# A nanobody against a DUF35 domain-containing protein

The surface our nanobody covered was built from several strands and their neighboring loops, with a phenylalanine and leucines at its center and charged residues around the edge. It belonged to a DUF35 domain-containing protein from Micrococcaceae.

Here is the target: MTSTASCTNTGIYRIIPSANGSFPLLPDSPRGSDATPLVRLSSTHLKNDPPTVDLSVALFEVSSPASKDFPGLALGQEATFDGYTIRITSICEGEVRFDLVQQPG

And here is the starting nanobody: QVQLQESGGGLVQPGGSLRLSCAASGRISSKDLSSWFRQAPGKEREFVAVATWGGGSAFYADSVQGRFTVSRDDAKNTVYLQMNSLKPEDTAVYYCAIQQRTGPYESYTYWGQGTQVTVSS

Here is the predicted structure of the unmutated complex.
């Protein structure tokens, strides 16, 4: 049994919680005026069975900035925000990856 | 190419305030991400705040929420970090950064050289 079955090393987008200064950059919305949502890693729970992550998504709305929390996402689970849907594809020590399943427009 | 210069660091007593500046030059889009990070001796660099370069709102690390505020001056191409109610644990070198998209799945991050903030009685 591998100790890291959820650590697949697959997925186009990467979140590295230590401070390398890079955030995953989703494609821009065709609506044009809003900033693209920013996906942040809140916590990684590698000892859960299955392992999970908590994400926080910053929504840079012009009049009212907001965040949306997605706790307890395991491999293959999805989060939907502002017309985007992402799916967790890898949960590793020090790195989480996901794919973009749906985007606005 | 983007160049960043931080300033405004210094020595301050607990409970005091400082305002850091990050002056930018080069081509910067309103959708580029402007961020602040800090690194204390012997620790990994940690996230402090992020906003879009052109945006009005920022998001903060829990440890600084309610005490630190990001703002900007468009005419000077400068982003500020207002730090209030400073604590000894805020002691660190503070870095500003700008992240630009360079391809559909790629980006590049520019860093300043850092400015030292020391909170001590």
């Amino acid at each position: 049994m591998t100790s890291t079955a959820s650590c697949t090393n697959t997925g186009i987008y990467r979140i590295i919680p230590s401070a390398n200064g890079s955030f995953p950059l989703l494609p821009d919305s065709p609506r044009g005026s809003d900033a693209t949502p920013l996906v942040r890693l809140s916590s990684t729970h590698l000892k859960n069975d299955p392992p999970t992550v908590d994400l926080s998504v910053a929504l840079f709305e012009v009049s009212s900035p907001a965040s949306k929390d997605f706790p307890g996402l395991a491999l293959g689970q999805e989060a939907t925000f502002d017309g985007y849907t992402i799916r967790i594809t890898s949960i590793c020590e020090g790195e989480v990856r996901f794919d973009l399943v749906q985007q606005p427009g | 190419q983007v160049q960043l210069q931080e300033s405004g660091g210094g020595l301050v007593q607990p409970g005091g305030s400082l305002r850091l500046s990050c002056a930018a030059s080069g081509r910067i889009s309103s959708k580029d991400l402007s961020s602040w990070f800090r690194q204390a001796p012997g620790k990994e660099r940690e996230f402090v705040a992020v906003a879009t370069w052109g945006g009005g709102s920022a998001f903060y690390a829990d440890s600084v929420q309610g005490r630190f505020t990001v703002s900007r001056d468009d005419a000077k191409n400068t982003v500020y970090l207002q730090m209030n109610s400073l604590k000894p644990e805020d002691t660190a070198v503070y870095y500003c950064a700008i992240q630009q998209r360079t391809g559909p799945y790629e980006s590049y991050t520019y860093w300043g050289q850092g400015t030292q903030v020391t909170v001590s009685s």

Nothing here was measured: the structures were modelled, and each outcome reflects a computed assessment of the interface. Residues are numbered sequentially along each chain, without antibody conventions, and mutations always belong to the binder.

We began with binder Leu33, Phe37, Phe47 and Val50 gathered around the target's Phe23, and CDR3 hydrogen-bonded along the loop that carries it. Each round built on the best design so far, the current lead.

## 1. Q99D

The Q99D variant was predicted to bind less avidly than the starting design. Gln99, in CDR3, had rested against target Ser22, Phe23 and Leu25 and hydrogen-bonded to the Phe23 backbone. With aspartate, no reliable pose emerged. A shorter, charged side chain probably could not replace that bond or tolerate the greasy surroundings.

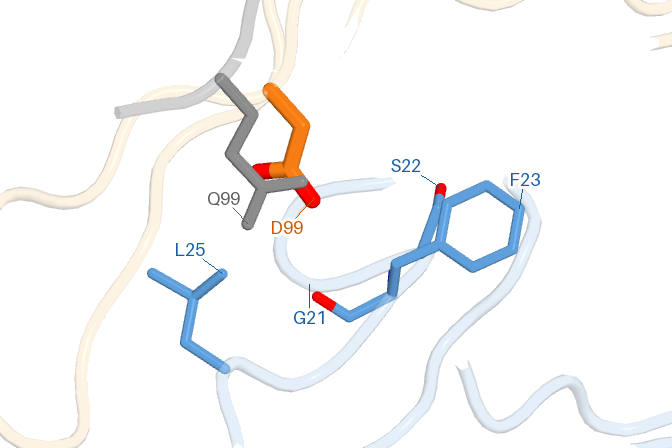
Q99D beside target Gly21, Ser22, Phe23 and Leu25, with the old side chain gray, the new one orange and the target blue. These views use one predicted model apiece and draw its polar contacts as dashes; the text goes by what most predictions agree on, which may be fewer bonds.

## 2. S30R/G56N

For S30R/G56N, the computed effect on binding was favorable, and the pair became the current lead. Neither position 30 in CDR1 nor position 56 in CDR2 held a stable contact before or after, so the contacts left the gain unexplained, and neither mutation could claim it alone.

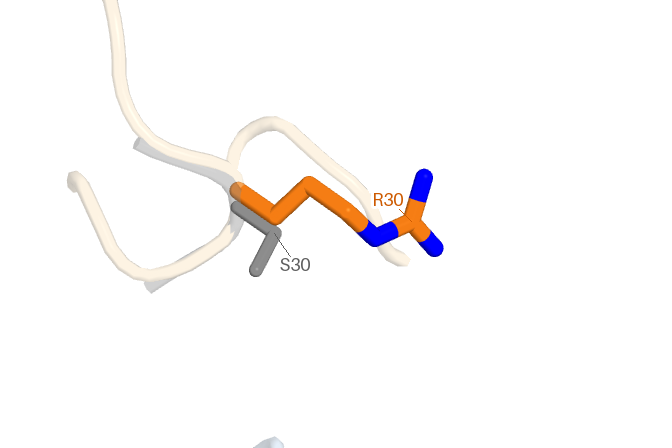
S30R, with no target residue near enough to draw.

## 3. Y105L

Y105L strengthened predicted binding and was carried forward. This CDR3 position lay against target Ile12 and Tyr13 with either side chain, so the compact leucine may simply have fitted that hydrophobic patch better. Elsewhere, binder Lys31 traded packing on target Asp34 for Ser33, and Thr52 picked up Asp34. Binder Ser57 and Phe59 left target Pro65, with Phe59 gaining Ser67.

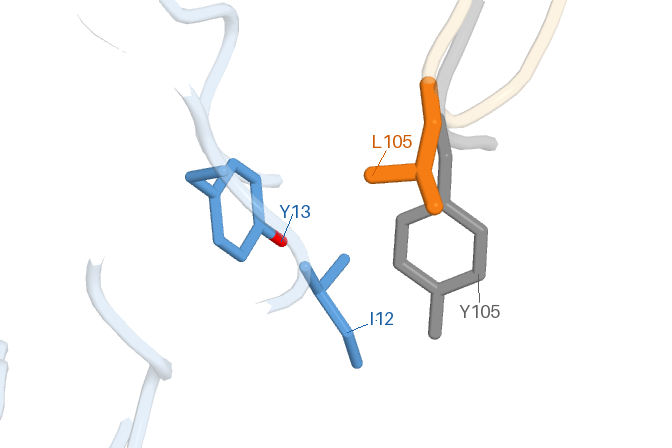
Y105L against target Ile12 and Tyr13.

## 4. R30M

The R30M variant was expected to bind about as well as the current lead, which we kept. By now, binder Arg30 formed a salt bridge with target Asp34. Methionine made no lasting contact, suggesting that the bridge itself was dispensable.

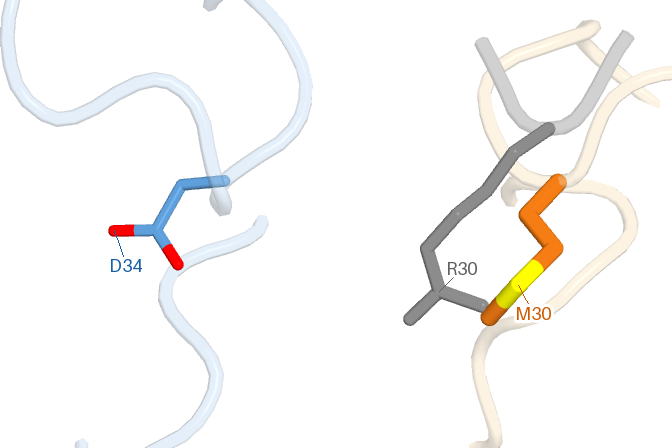
R30M near target Asp34.

## 5. P104V

The P104V variant was predicted to bind less avidly than the current lead. Pro104, in CDR3, had only grazed target Leu25. Valine found no regular partner, and binder Thr52 lost target Phe60. Proline's rigid ring may have mattered mainly for shaping the loop.

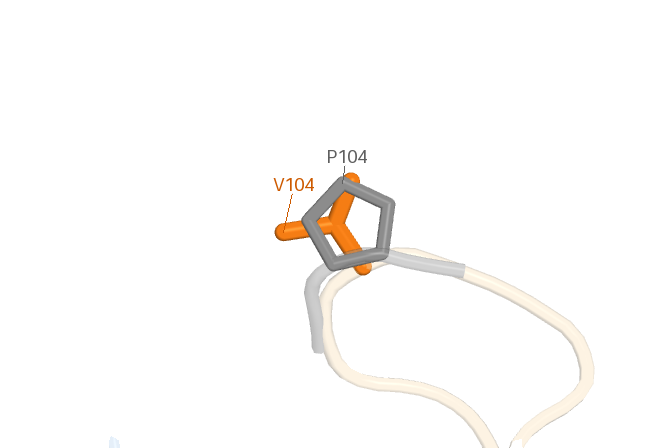
P104V, with no target residue within drawing range.

## 6. R30S

Reverting with R30S had an unfavorable predicted effect on binding. The salt bridge to target Asp34 disappeared, as did binder Thr52's contact with target Phe60. Because methionine had given up the same bridge without evident cost, side-chain length may have counted for more than charge.

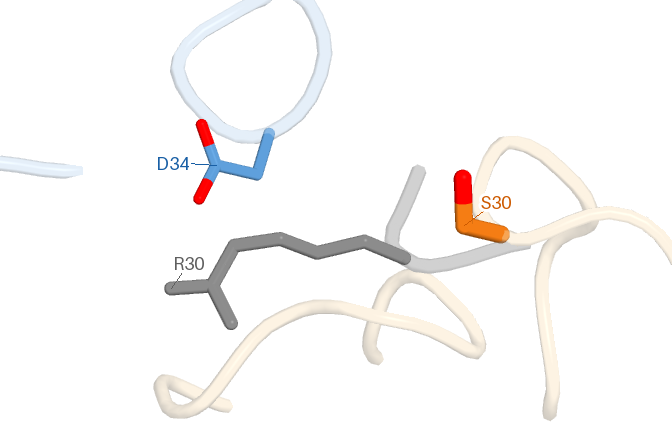
R30S near target Asp34.

## 7. S35A/P104R

S35A/P104R greatly weakened predicted binding. In CDR1, Ser35 had brushed target Phe23, whereas alanine held no contact. Arg104 reached target Ile12 and Tyr13, and the pose shifted.

Binder Ser57 gained target Phe60, and CDR3 found hydrogen bonds to the backbone of target Pro24 and Gly21. But binder Phe47, Val50 and Gln99 lost target Arg40, Leu38 and Ser22, respectively. The new contacts apparently did not compensate, though we could not divide the blame between the mutations.

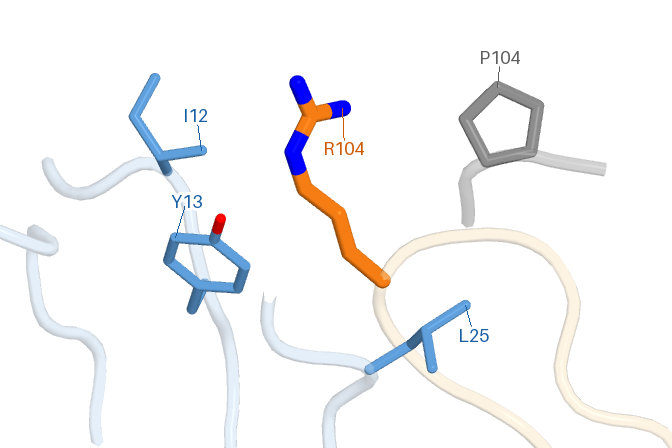
P104R near target Ile12, Tyr13 and Leu25, with the old binder laid onto the new pose.

## 8. T52W

The T52W variant bound better in the prediction and became the current lead. Thr52, in CDR2, had touched target Asp34 and Phe60. Tryptophan kept both, added Thr36 and Leu38, and hydrogen-bonded to the Thr36 backbone. Its broad ring, which carries a hydrogen-bond donor, seemed well suited to this partly greasy, partly polar surface.

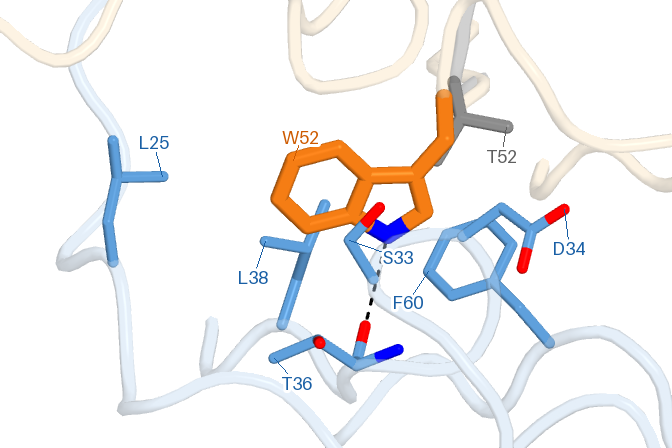
T52W among target Leu25, Ser33, Asp34, Thr36, Leu38 and Phe60.

## 9. S35V/S57N

The S35V/S57N variant was expected to bind less avidly than the current lead. Val35 pressed more fully on target Phe23. In CDR2, however, Ser57 had been hydrogen-bonding with both the backbone and side chain of target Glu61, and asparagine merely leaned on Pro65.

Binder Asn56 also lost its backbone bond to Glu61, while Gln99 and Trp111 lost target Leu25 and Asn20. The broken polar network was a plausible cause, although neither mutation was tested alone.

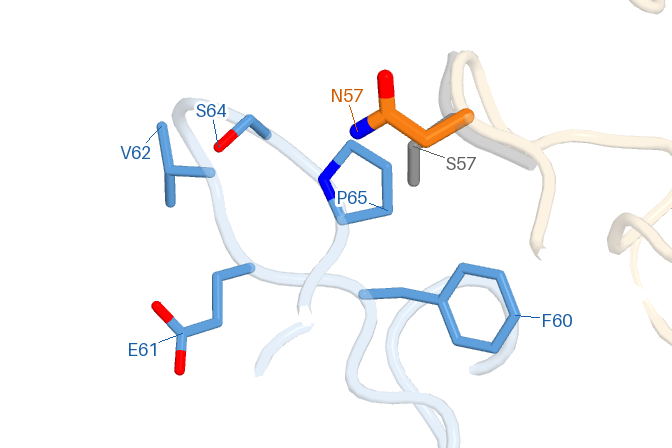
S57N near target Phe60, Glu61, Val62, Ser64 and Pro65.

## 10. N56G/S57P

N56G/S57P came out as unfavorable for modelled binding. Both CDR2 positions lost their hydrogen bonds to target Glu61, with only Pro57 finding a contact, on Phe60. Binder Phe37 also left target Ala19. Proline lacks a backbone NH and glycine adds flexibility, so either could have unsettled this turn.

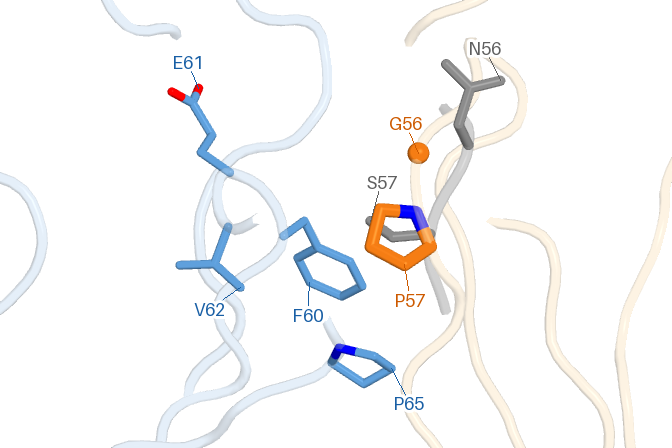
N56G/S57P near target Phe60, Glu61, Val62 and Pro65.

## 11. G55A/S107F

G55A/S107F weakened computed binding. Position 55, in CDR2, skimmed target Asp34 and Glu61 both before and after. In CDR3, Phe107 settled onto target Ser22 and Leu25, which serine had hardly reached, but binder Gln99 lost Leu25. The ring may have crowded Gln99, or alanine may have strained the CDR2 turn.

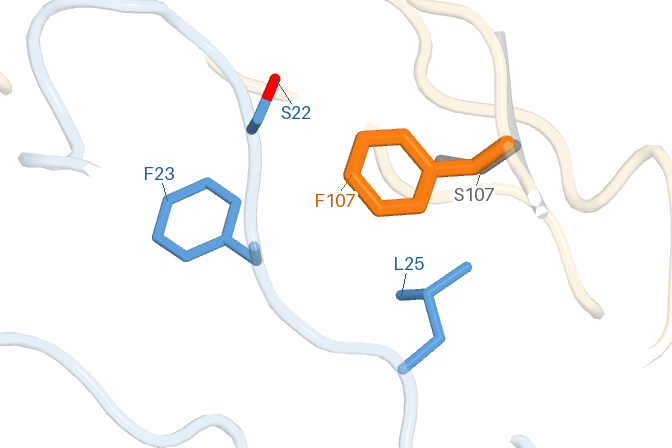
S107F beside target Ser22, Phe23 and Leu25.

## 12. L33R

The L33R variant was predicted to bind far worse. Leu33, in CDR1, had nestled against target Phe23 and Leu38, and with arginine there was no trustworthy pose. Burying a long, charged side chain in this hydrophobic center was probably too costly.

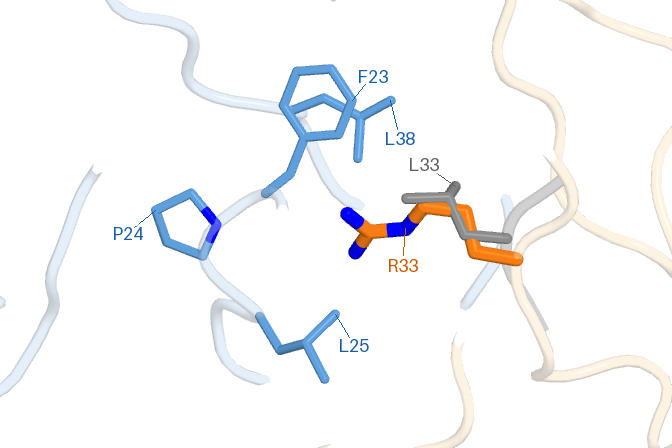
L33R near target Phe23, Pro24, Leu25 and Leu38.

## 13. L33Y

The L33Y variant was expected to bind far less avidly than the current lead. Tyrosine retained target Leu38 but lost Phe23. Binder Gln99 also lost target Leu25, and Arg101 its hydrogen bond to that residue's backbone. Taken with arginine, this suggested a site with little tolerance for extra bulk or polarity.

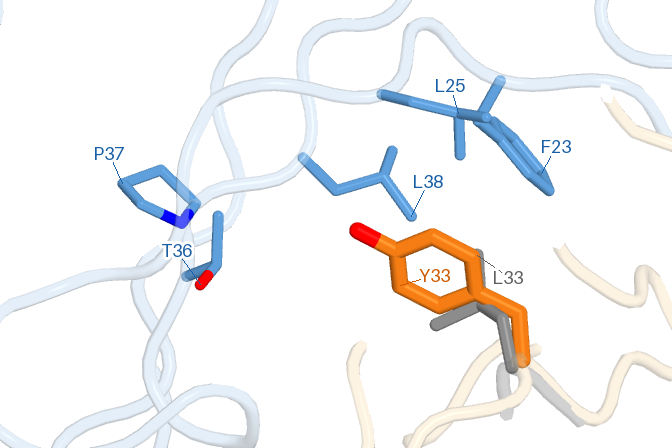
L33Y among target Phe23, Leu25, Thr36, Pro37 and Leu38.

## 14. F59L

For F59L, the predicted effect on binding was unfavorable. Phe59, in CDR2, had spanned target Arg40, Ala58, Phe60 and Ser67, while leucine reached only Ala58 and Ser67. A flat aromatic face probably suited the arginine and phenylalanine better.

Binder Ser57 and Gln99 gained target Pro65 and Phe23, but the backbones of Asn56 and Ser57 let go of target Glu61, and binder Arg45 lost its bond to target Ala19.

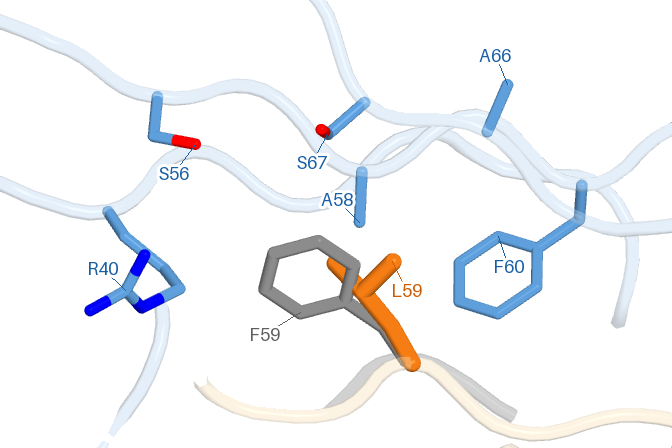
F59L near target Arg40, Ser56, Ala58, Phe60, Ala66 and Ser67.

## 15. V50Y

V50Y weakened predicted binding. Tyrosine kept this CDR2 position's contacts with target Phe23 and Leu38 and added Ala58. Binder Trp52, Ser57 and Gln99 gained target Leu25, Pro65 and Phe23, respectively. Yet binder Phe47 lost Phe23, and the backbones of Asn56 and Ser57 lost target Glu61. The large ring may have pushed CDR2 out of place.

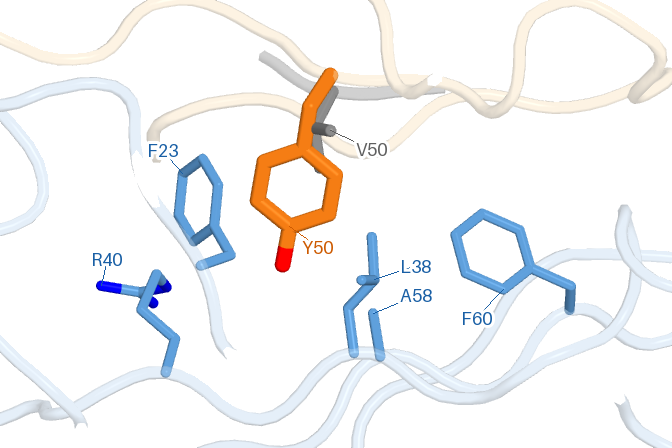
V50Y among target Phe23, Leu38, Arg40, Ala58 and Phe60.

## 16. V50I

The V50I variant was computed to bind about as well, leaving the current lead in place. Like valine, isoleucine contacted target Phe23 and Leu38. Binder Phe47 again lost Phe23, so tyrosine's penalty more likely came from its bulk and the lost Glu61 bonds.

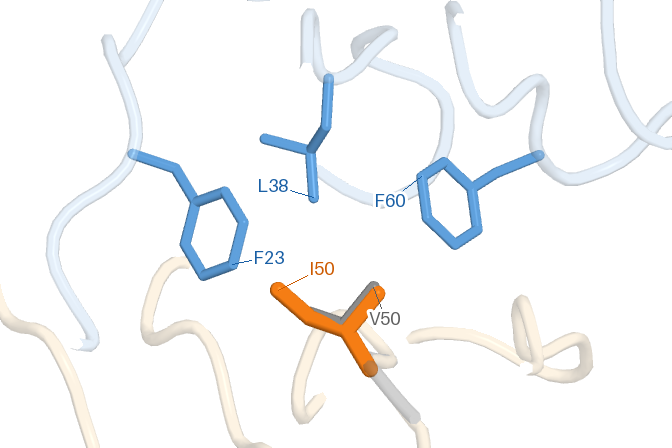
V50I beside target Phe23, Leu38 and Phe60.

## What this target wants from a binder

The best design came from round 8 and carried S30R/T52W/G56N/Y105L. It had a confidently modelled interface and was predicted to bind far better than the start.

Here is its sequence: QVQLQESGGGLVQPGGSLRLSCAASGRISRKDLSSWFRQAPGKEREFVAVAWWGGNSAFYADSVQGRFTVSRDDAKNTVYLQMNSLKPEDTAVYYCAIQQRTGPLESYTYWGQGTQVTVSS

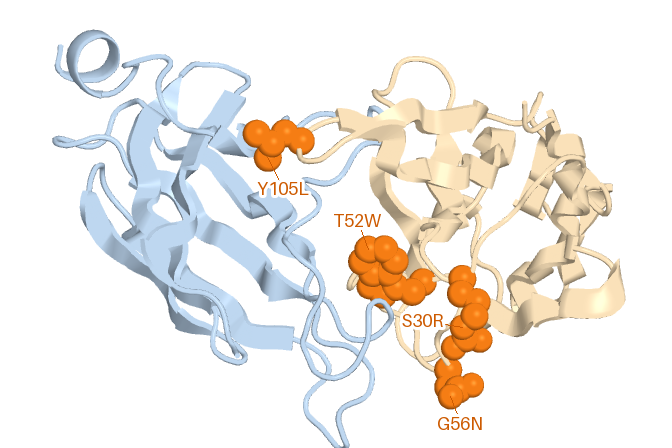
The final complex, with the target pale blue, the binder pale orange and side chains that differ from the start as orange spheres.

At the center, the predictions favored modest aliphatic side chains against target Phe23 and Leu38: leucine at binder position 33, and valine or isoleucine at 50. Beside them, they favored aromatics, with Trp52 reaching target Thr36 and Phe60, and Phe59 covering Arg40 and Phe60. Leucine at 105 was preferred to tyrosine against target Ile12 and Tyr13.

Polar contacts framed that center. Binder Gln99, Arg101 and Thr109 bonded to the backbone of the target's Phe23 loop, and Asn56 and Ser57 held target Glu61. At binder position 30, long side chains fared better than serine, charged or not.

The predictions argued against aspartate at binder position 99, arginine at 33, tyrosine at 33 or 50, replacing Pro104, and disturbing the CDR2 turn beside target Glu61. Added contacts tended to disappoint when they came at the expense of existing ones.